# Reshaping a minibinder's interface with a RimI-like acetylase

The starting design is a 93-residue minibinder that lays a strand, a helix and several loops against its target, a ribosomal protein S18 acetylase RimI-like enzyme from Bacillales. All structures and binding effects here are computed predictions, not experimental measurements.

Target sequence: MTIQMMRVSFGDLPRLQELSIQTFNDTFKEQNSSENMNSYLEKAFNLQQLEKEINNNSSEFYFIRFNEEIAGYIKLNINDSQSENMGNDSLEVERIYVQRHFQKYGLGKYMLNEAIKIASEQEPDHFHPLFYA

Starting binder sequence: RRFGRLRGRGTAPLLDPDARFIVYDLEIDLRDPDRATVRQRRSDVERRGGRDRVVREETEVYDPPRDELDTLLGRLPPLSDILADYDVDSRVR

Predicted starting complex, target first:
């Protein structure tokens, strides 16, 4: 059993989109009308929007892999990308998702613990690479 | 410690213009290497015609030793869902 986190780059954009749409839809489709869901997905997860978010130096996306399969992702924000201004010393977890097929293997906990590690160990002025991802 | 805080918000997004739902905001102060301060805010929200109003708000504060933080987070909604590998999206308002 191998768990790895890997930084998402521009070349990963189509896979990030597919994963984001799938995990969001699986999580919320029964709570929302199809019309509202489709409208939100097109606004939030179109390629232009995700490219903007990936190219933002104050945001980072990571995939999590379980036995070499991409199973989920996390979005971390600092500085001006945070949804609320908490100052320069705060790290925000904006998105954390695990594909339904890969749930119950501790992957959400793994990603949260890595975010806590980043928050307690790294300098807040830029992201540092994850050495084990 | 350089960042000092981790925050997250785990609620199911509600896209309907009329709804009732709960918003959890969580802050974890990690500046002390031996302890953590966890502040959880629960907001009960009523949405009418696409406009939100907070109808009730409660805040809980916990100060566990650092090595008990993982156990504490496993008991807090919505983080108990994350630690059971449930999906959480905090972007939608």
């Amino acid at each position: 059993m191998t768990i790895q986190m890997m930084r998402v780059s521009f070349g990963d954009l189509p896979r990030l989109q597919e994963l984001s749409i799938q995990t969001f839809n699986d999580t919320f489709k029964e709570q929302n009308s199809s019309e509202n869901m489709n409208s939100y997905l097109e606004k939030a997860f179109n390629l232009q929007q995700l490219e903007k978010e990936i190219n933002n130096n104050s945001s980072e996306f990571y995939f999590i892999r379980f036995n070499e399969e991409i199973a989920g992702y996390i979005k971390l924000n600092i500085n001006d990308s945070q949804s609320e201004n908490m100052g320069n010393d705060s790290l925000e977890v904006e998105r954390i998702y695990v594909q339904r097929h890969f749930q119950k293997y501790g992957l959400g906990k793994y990603m949260l613990n890595e975010a806590i590690k980043i928050a307690s160990e790294q300098e807040p002025d830029h992201f540092h690479p994850l050495f084990y991802a | 410690r350089r960042f000092g805080r981790l925050r997250g918000r785990g609620t199911a997004p509600l896209l309907d213009p009329d709804a009732r739902f709960i918003v959890y905001d969580l802050e974890i102060d990690l500046r002390d290497p031996d302890r953590a301060t966890v502040r959880q805010r629960r907001s009960d929200v009523e949405r009418r015609g696409g406009r939100d109003r907070v109808v009730r708000e409660e805040t809980e504060v916990y100060d566990p030793p650092r090595d008990e933080l993982d156990t504490l987070l496993g008991r807090l909604p919505p983080l108990s869902d994350i630690l059971a590998d449930y999906d959480v999206d905090s972007r939608v308002r």

The binder's first strand pairs with the target backbone at L91, while binder F3 nestles among target I78, L91 and A119. The binder's second helix rests against target G108, K109 and L112, and its loops reach target N32 and I96 to V98. Each trial edits the parent sequence, the best design so far.

## Trial 1

The variant with R to N at position 41 is predicted to bind about as strongly as the parent sequence. R41, in the third strand, only grazes target E84, and asparagine makes no lasting contact. The pose shifts, and the edit is not kept.

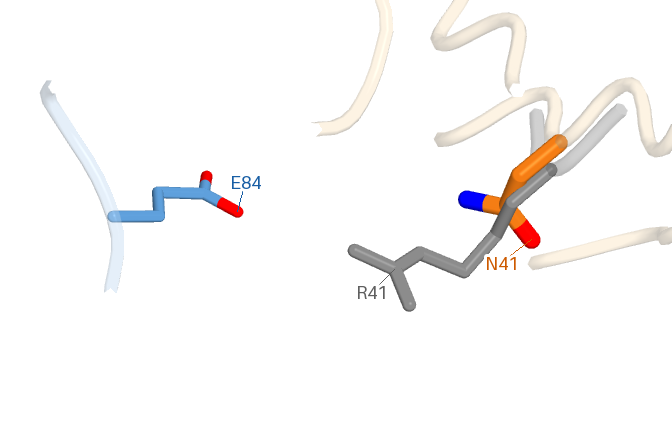
R to N at position 41 near target E84, with the old side chain gray, the new one orange and target residues blue. Each close-up shows one of several predicted models, with close polar atoms joined by dashes; the text goes by what most predictions agree on, which may be fewer bonds.

## Trial 2

Together, R to Y at position 5 and D to N at position 87 are modelled as favorable to binding. Y5 keeps the backbone hydrogen bond to target L91, adds one to target D89 and packs against target D89 and S90. Loop residue N87 still bonds to target T27 and V98 but releases Q103. Neither edit can be credited alone, and both enter the parent sequence.

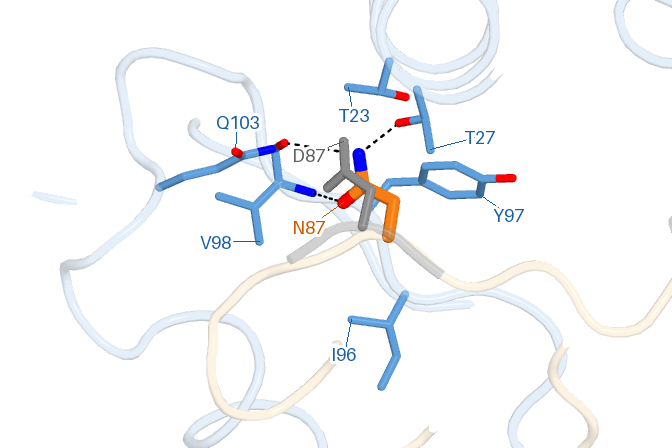
D to N at position 87, with target T27, Y97, V98 and Q103.

## Trial 3

The interface after L to Y at position 30 and D to A at position 89 is predicted to be far less stable. Loop residue 30 trades target A119 for S120. Binder A89 touches target F28 but gives up a salt bridge to R95 and a hydrogen bond to Y97, which may account for part of the cost. Both edits are dropped.

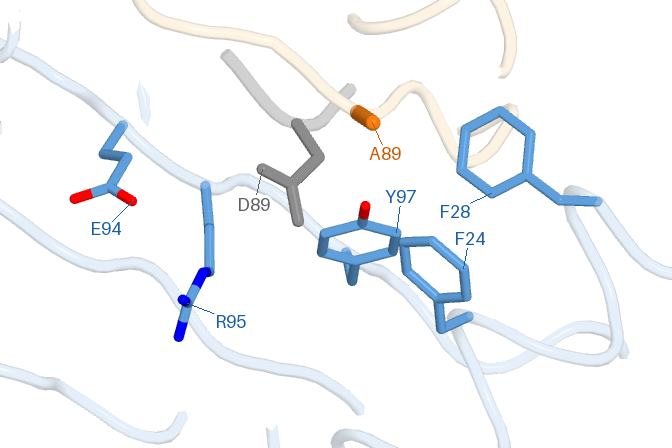
D to A at position 89, with target F28, R95 and Y97.

## Trial 4

The variant with R to N at position 7 and Y to M at position 86 is expected to bind less strongly. R7 pairs with the backbone of target L91 and V93 and forms a salt bridge with E92, all of which N7 loses. Binder position 86 has no stable contact either way, so weakened strand pairing is the likelier cause. The parent sequence stands.

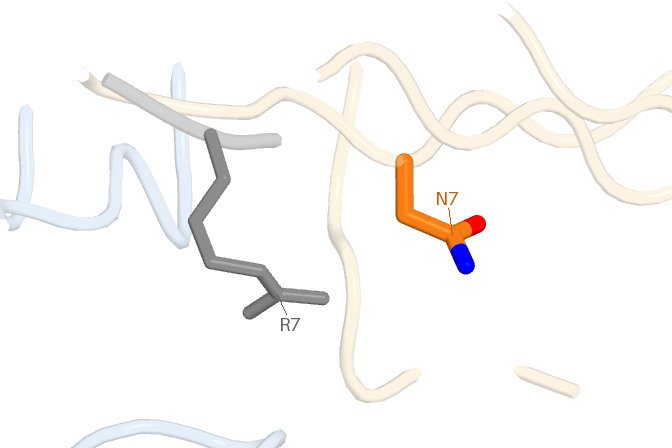
R to N at position 7, with the old binder overlaid on the new pose.

## Trial 5

In the model, F to N at position 3 with L to K at position 73 seems unfavorable to binding. F3 fills a largely hydrophobic patch that includes target I78, L91, I118 and A119, whereas the small, polar asparagine reaches only A119. In the first helix, K73 loses leucine's faint contact with target L112 and I116. Reduced hydrophobic burial may explain the result, and neither edit is kept.

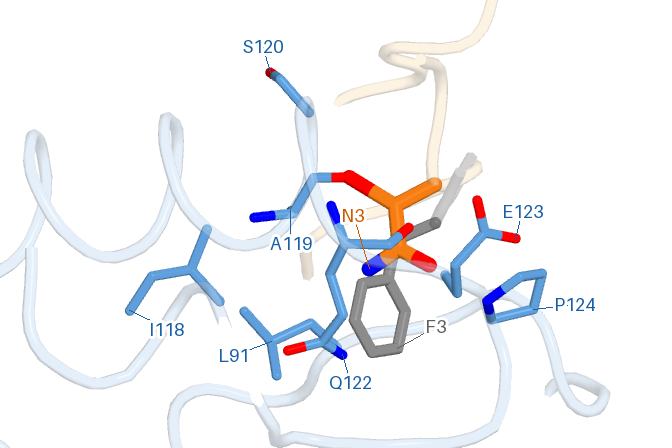
F to N at position 3, with target L91, I118 and A119.

## Trial 6

After D to F at position 70, the modelled interface is about as stable as before. This first-helix position exchanges a salt bridge with target K109 for packing against K109 and N113, plausibly an even trade. The parent sequence keeps aspartate.

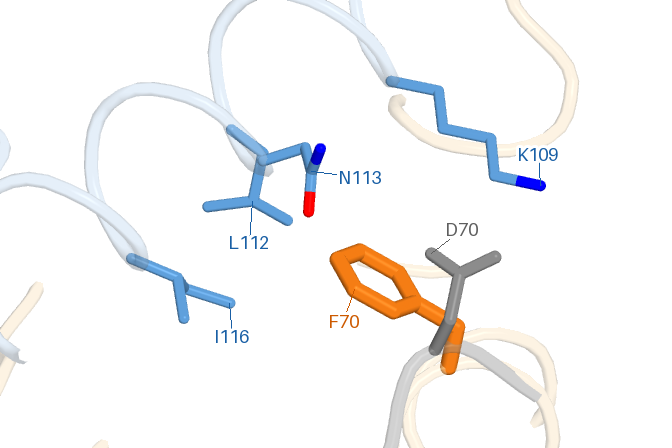
D to F at position 70, with target K109 and N113.

## Trial 7

The variant with L to Y at position 26 is predicted to bind far more strongly. L26, in the second strand, has no persistent target contact, and Y26 merely brushes target V93, so direct contacts do not explain the gain. The larger ring may reseat nearby segments: binder R2 gains a salt bridge to target E121, and binder G4 a backbone bond to target A119, although other contacts lapse. Y26 joins the parent sequence.

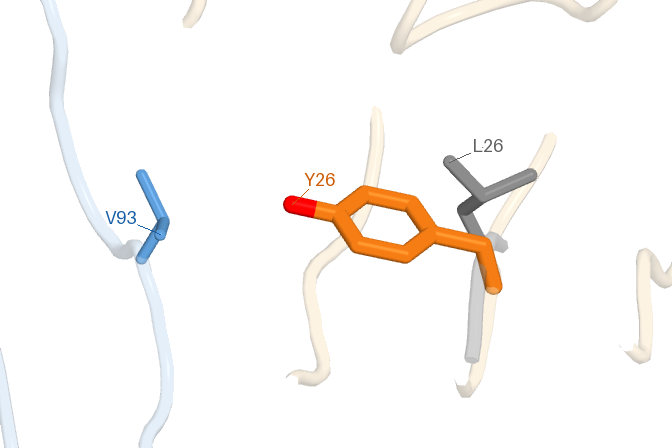
L to Y at position 26, with target V93.

## Trial 8

Placed in the parent sequence, Y to E at position 5 is computed to be strongly unfavorable to binding. E5 retains both backbone bonds and adds a hydrogen bond to target S90, but stops packing against target D89. Repulsion between the two acidic side chains is a reasonable inference. Tyrosine stays.

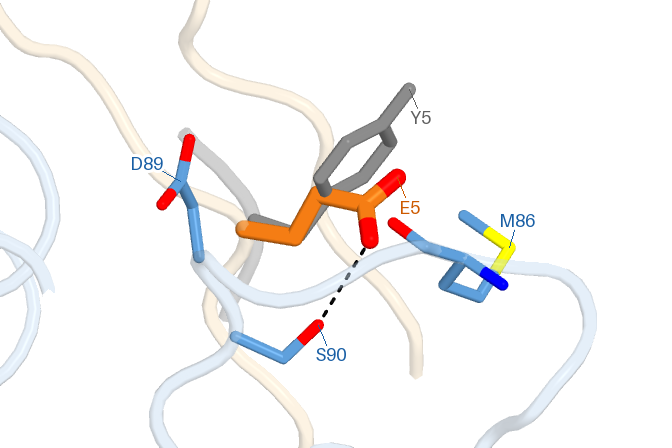
Y to E at position 5, with target M86, D89 and S90.

## Trial 9

With Y to K at position 5 and P to T at position 13, the predicted interface is about as stable as before. K5 preserves tyrosine's contacts and adds a salt bridge to target D89, consistent with this site accepting positive charge. Loop position 13 only skims the target with either residue. Neither edit is carried forward.

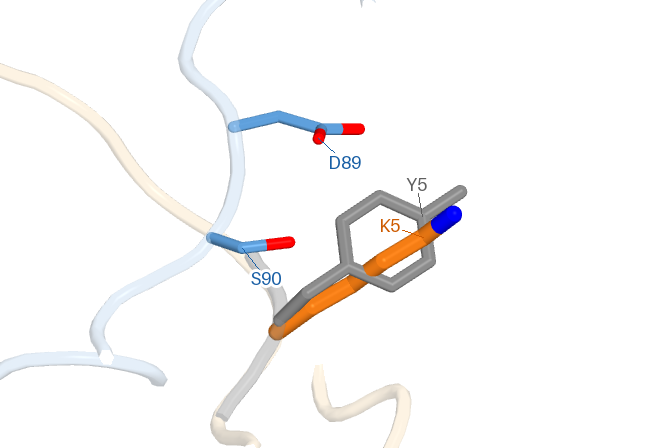
Y to K at position 5, with target D89 and S90.

## Trial 10

The variant with D to I at position 16 and L to Y at position 79 is expected to bind less strongly. Isoleucine cannot replace aspartate's hydrogen bond to target N36, and neighboring binder L15 loses its bond to target N32. Helix position 79 meets target L112 either way, so the loop may be the greater liability. Both edits are set aside.

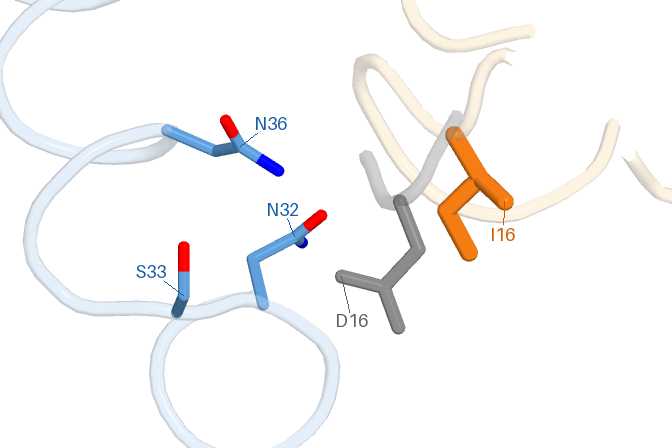
D to I at position 16, with target N32, S33 and N36.

## Trial 11

The model suggests that L to N at position 15 is unfavorable to binding. L15 lies against target N32, N36, M37 and Y40, while asparagine makes only glancing contact with N36 and S39. The pose shifts, suggesting that leucine's nonpolar bulk anchors this loop. The parent sequence is unchanged.

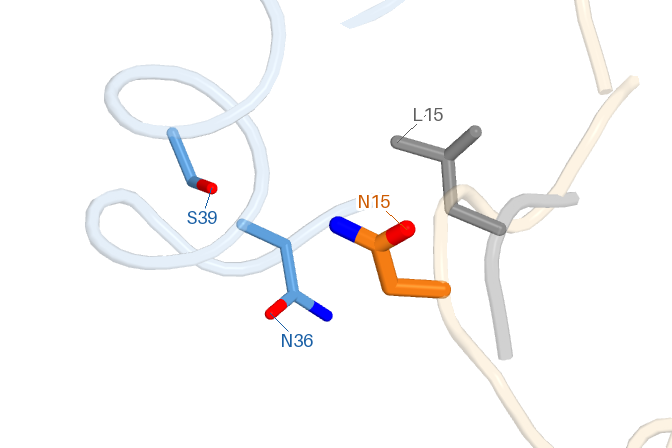
L to N at position 15 near target N36 and S39, with the old binder overlaid on the new pose.

## Trial 12

The interface after Y to D at position 5 and L to E at position 79 is computed to be far less stable. D5 loses both packing and a backbone bond with target D89, again suggesting charge repulsion. E79 also abandons the hydrophobic contact with target L112, so both edits may contribute. Neither is kept.

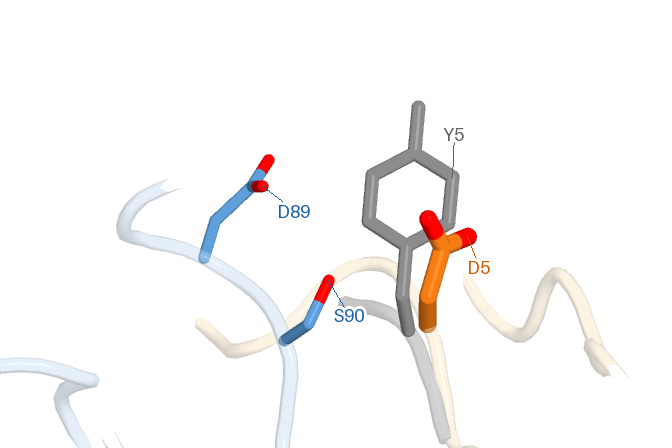
Y to D at position 5, with target D89 and S90.

## Trial 13

The variant with R to V at position 2 and F to M at position 3 is predicted to bind far less strongly. V2 lies against target I116 and A119, replacing a salt bridge to E121. M3 bonds to the backbone of target L91 and V93 but loses most of the ring's packing. The segment appears to slip out of register, and both edits are dropped.

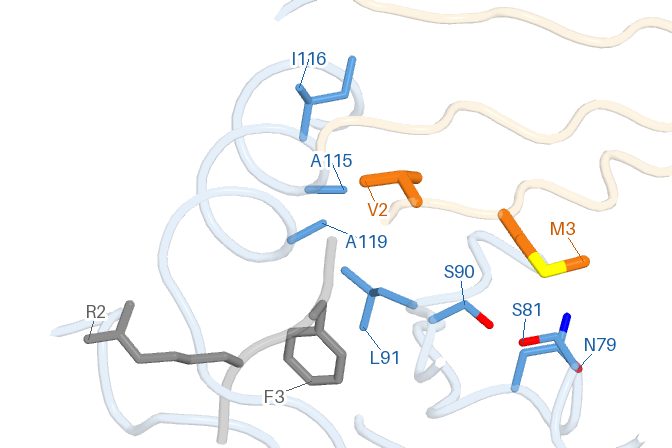
R to V at position 2 and F to M at position 3 near target L91, I116 and A119, with the old binder overlaid on the new pose.

## Trial 14

In the parent sequence, R to V at position 1 is modelled as highly unfavorable to binding. R1 hydrogen-bonds to target N79, whereas V1 sits against target V93 in a shifted pose that separates binder F3 from target I78. The polar contact may help align the terminus. Arginine stays.

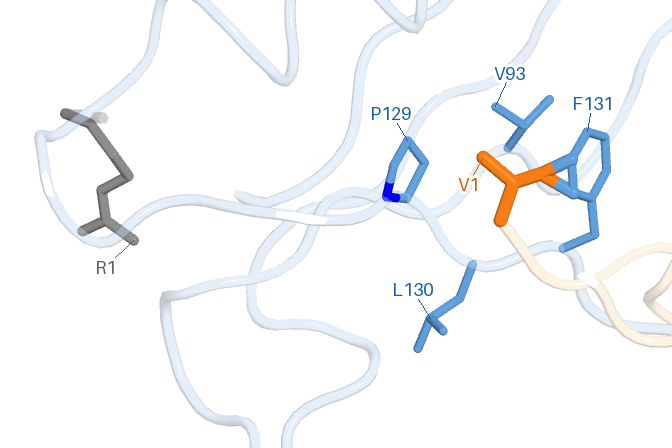
R to V at position 1 near target V93 and F131, with the old binder overlaid on the new pose.

## Trial 15

After L to E at position 83, the interface is expected to be about as stable as before. This second-helix position loses target L112 but still touches K109, whose positive charge may make glutamate tolerable. The edit is not adopted.

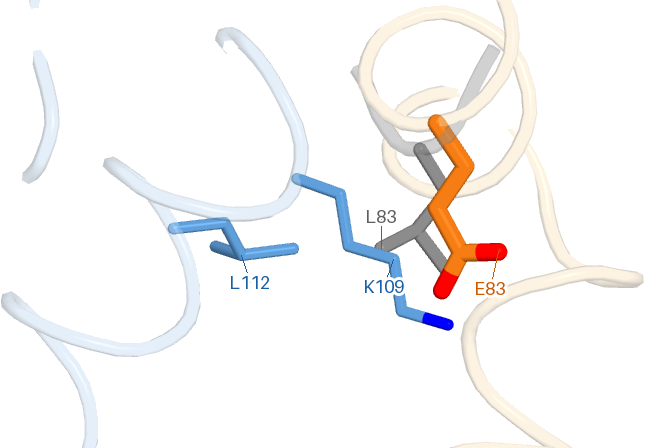
L to E at position 83, with target K109 and L112.

## Trial 16

The variant with R to A at position 7 and P to L at position 64 is predicted to bind far less strongly. A7 loses packing against target M86 and S90 and backbone bonds to L91 and V93. Loop position 64 has no lasting target contact in either form, which points toward position 7, though replacing proline could affect the fold. Neither edit is kept.

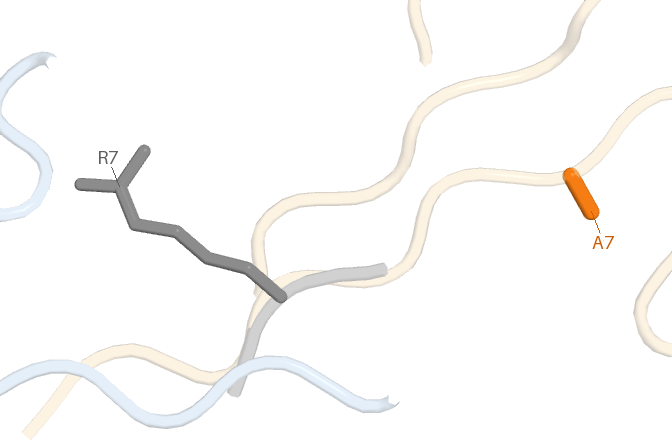
R to A at position 7, with the old binder overlaid on the new pose.

## The final design

The best design comes from trial 7 and carries R to Y at position 5, L to Y at position 26 and D to N at position 87. It is predicted to bind far better than the start, with a confidently modelled interface.

Final binder sequence: RRFGYLRGRGTAPLLDPDARFIVYDYEIDLRDPDRATVRQRRSDVERRGGRDRVVREETEVYDPPRDELDTLLGRLPPLSDILADYNVDSRVR

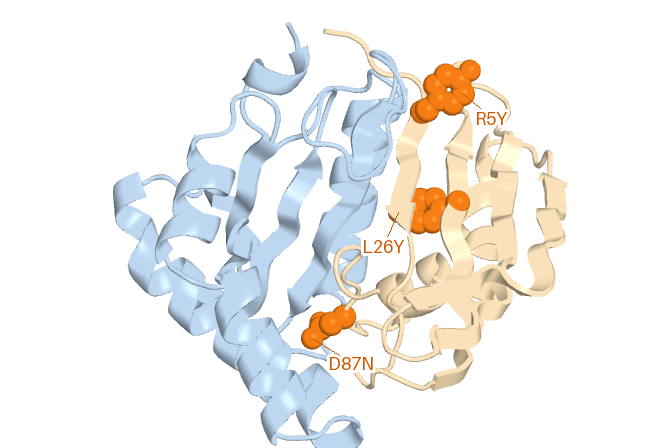
The final complex, with the target pale blue, the binder pale orange and side chains that differ from the start as orange spheres.

## What this target wants

The predictions favor a binder whose first seven residues stay aligned along target D89 to V93. That means arginine at positions 1 and 7, phenylalanine in the hydrophobic patch at position 3, and tyrosine or lysine at position 5, although much of this evidence comes from paired edits. Tyrosine at position 26 gives the clearest single gain, apparently indirectly.

Elsewhere on the binder, the predictions favor leucine at position 15 and, more tentatively, leucines at 30 and 79 and hydrogen-bonding aspartates at 16 and 89. Positions 41, 70 and 83 tolerate the replacements tried. The changes to avoid are an acid at position 5, a short side chain at 1 or 7, and a small polar residue in place of the hydrophobic anchors at 3 and 15.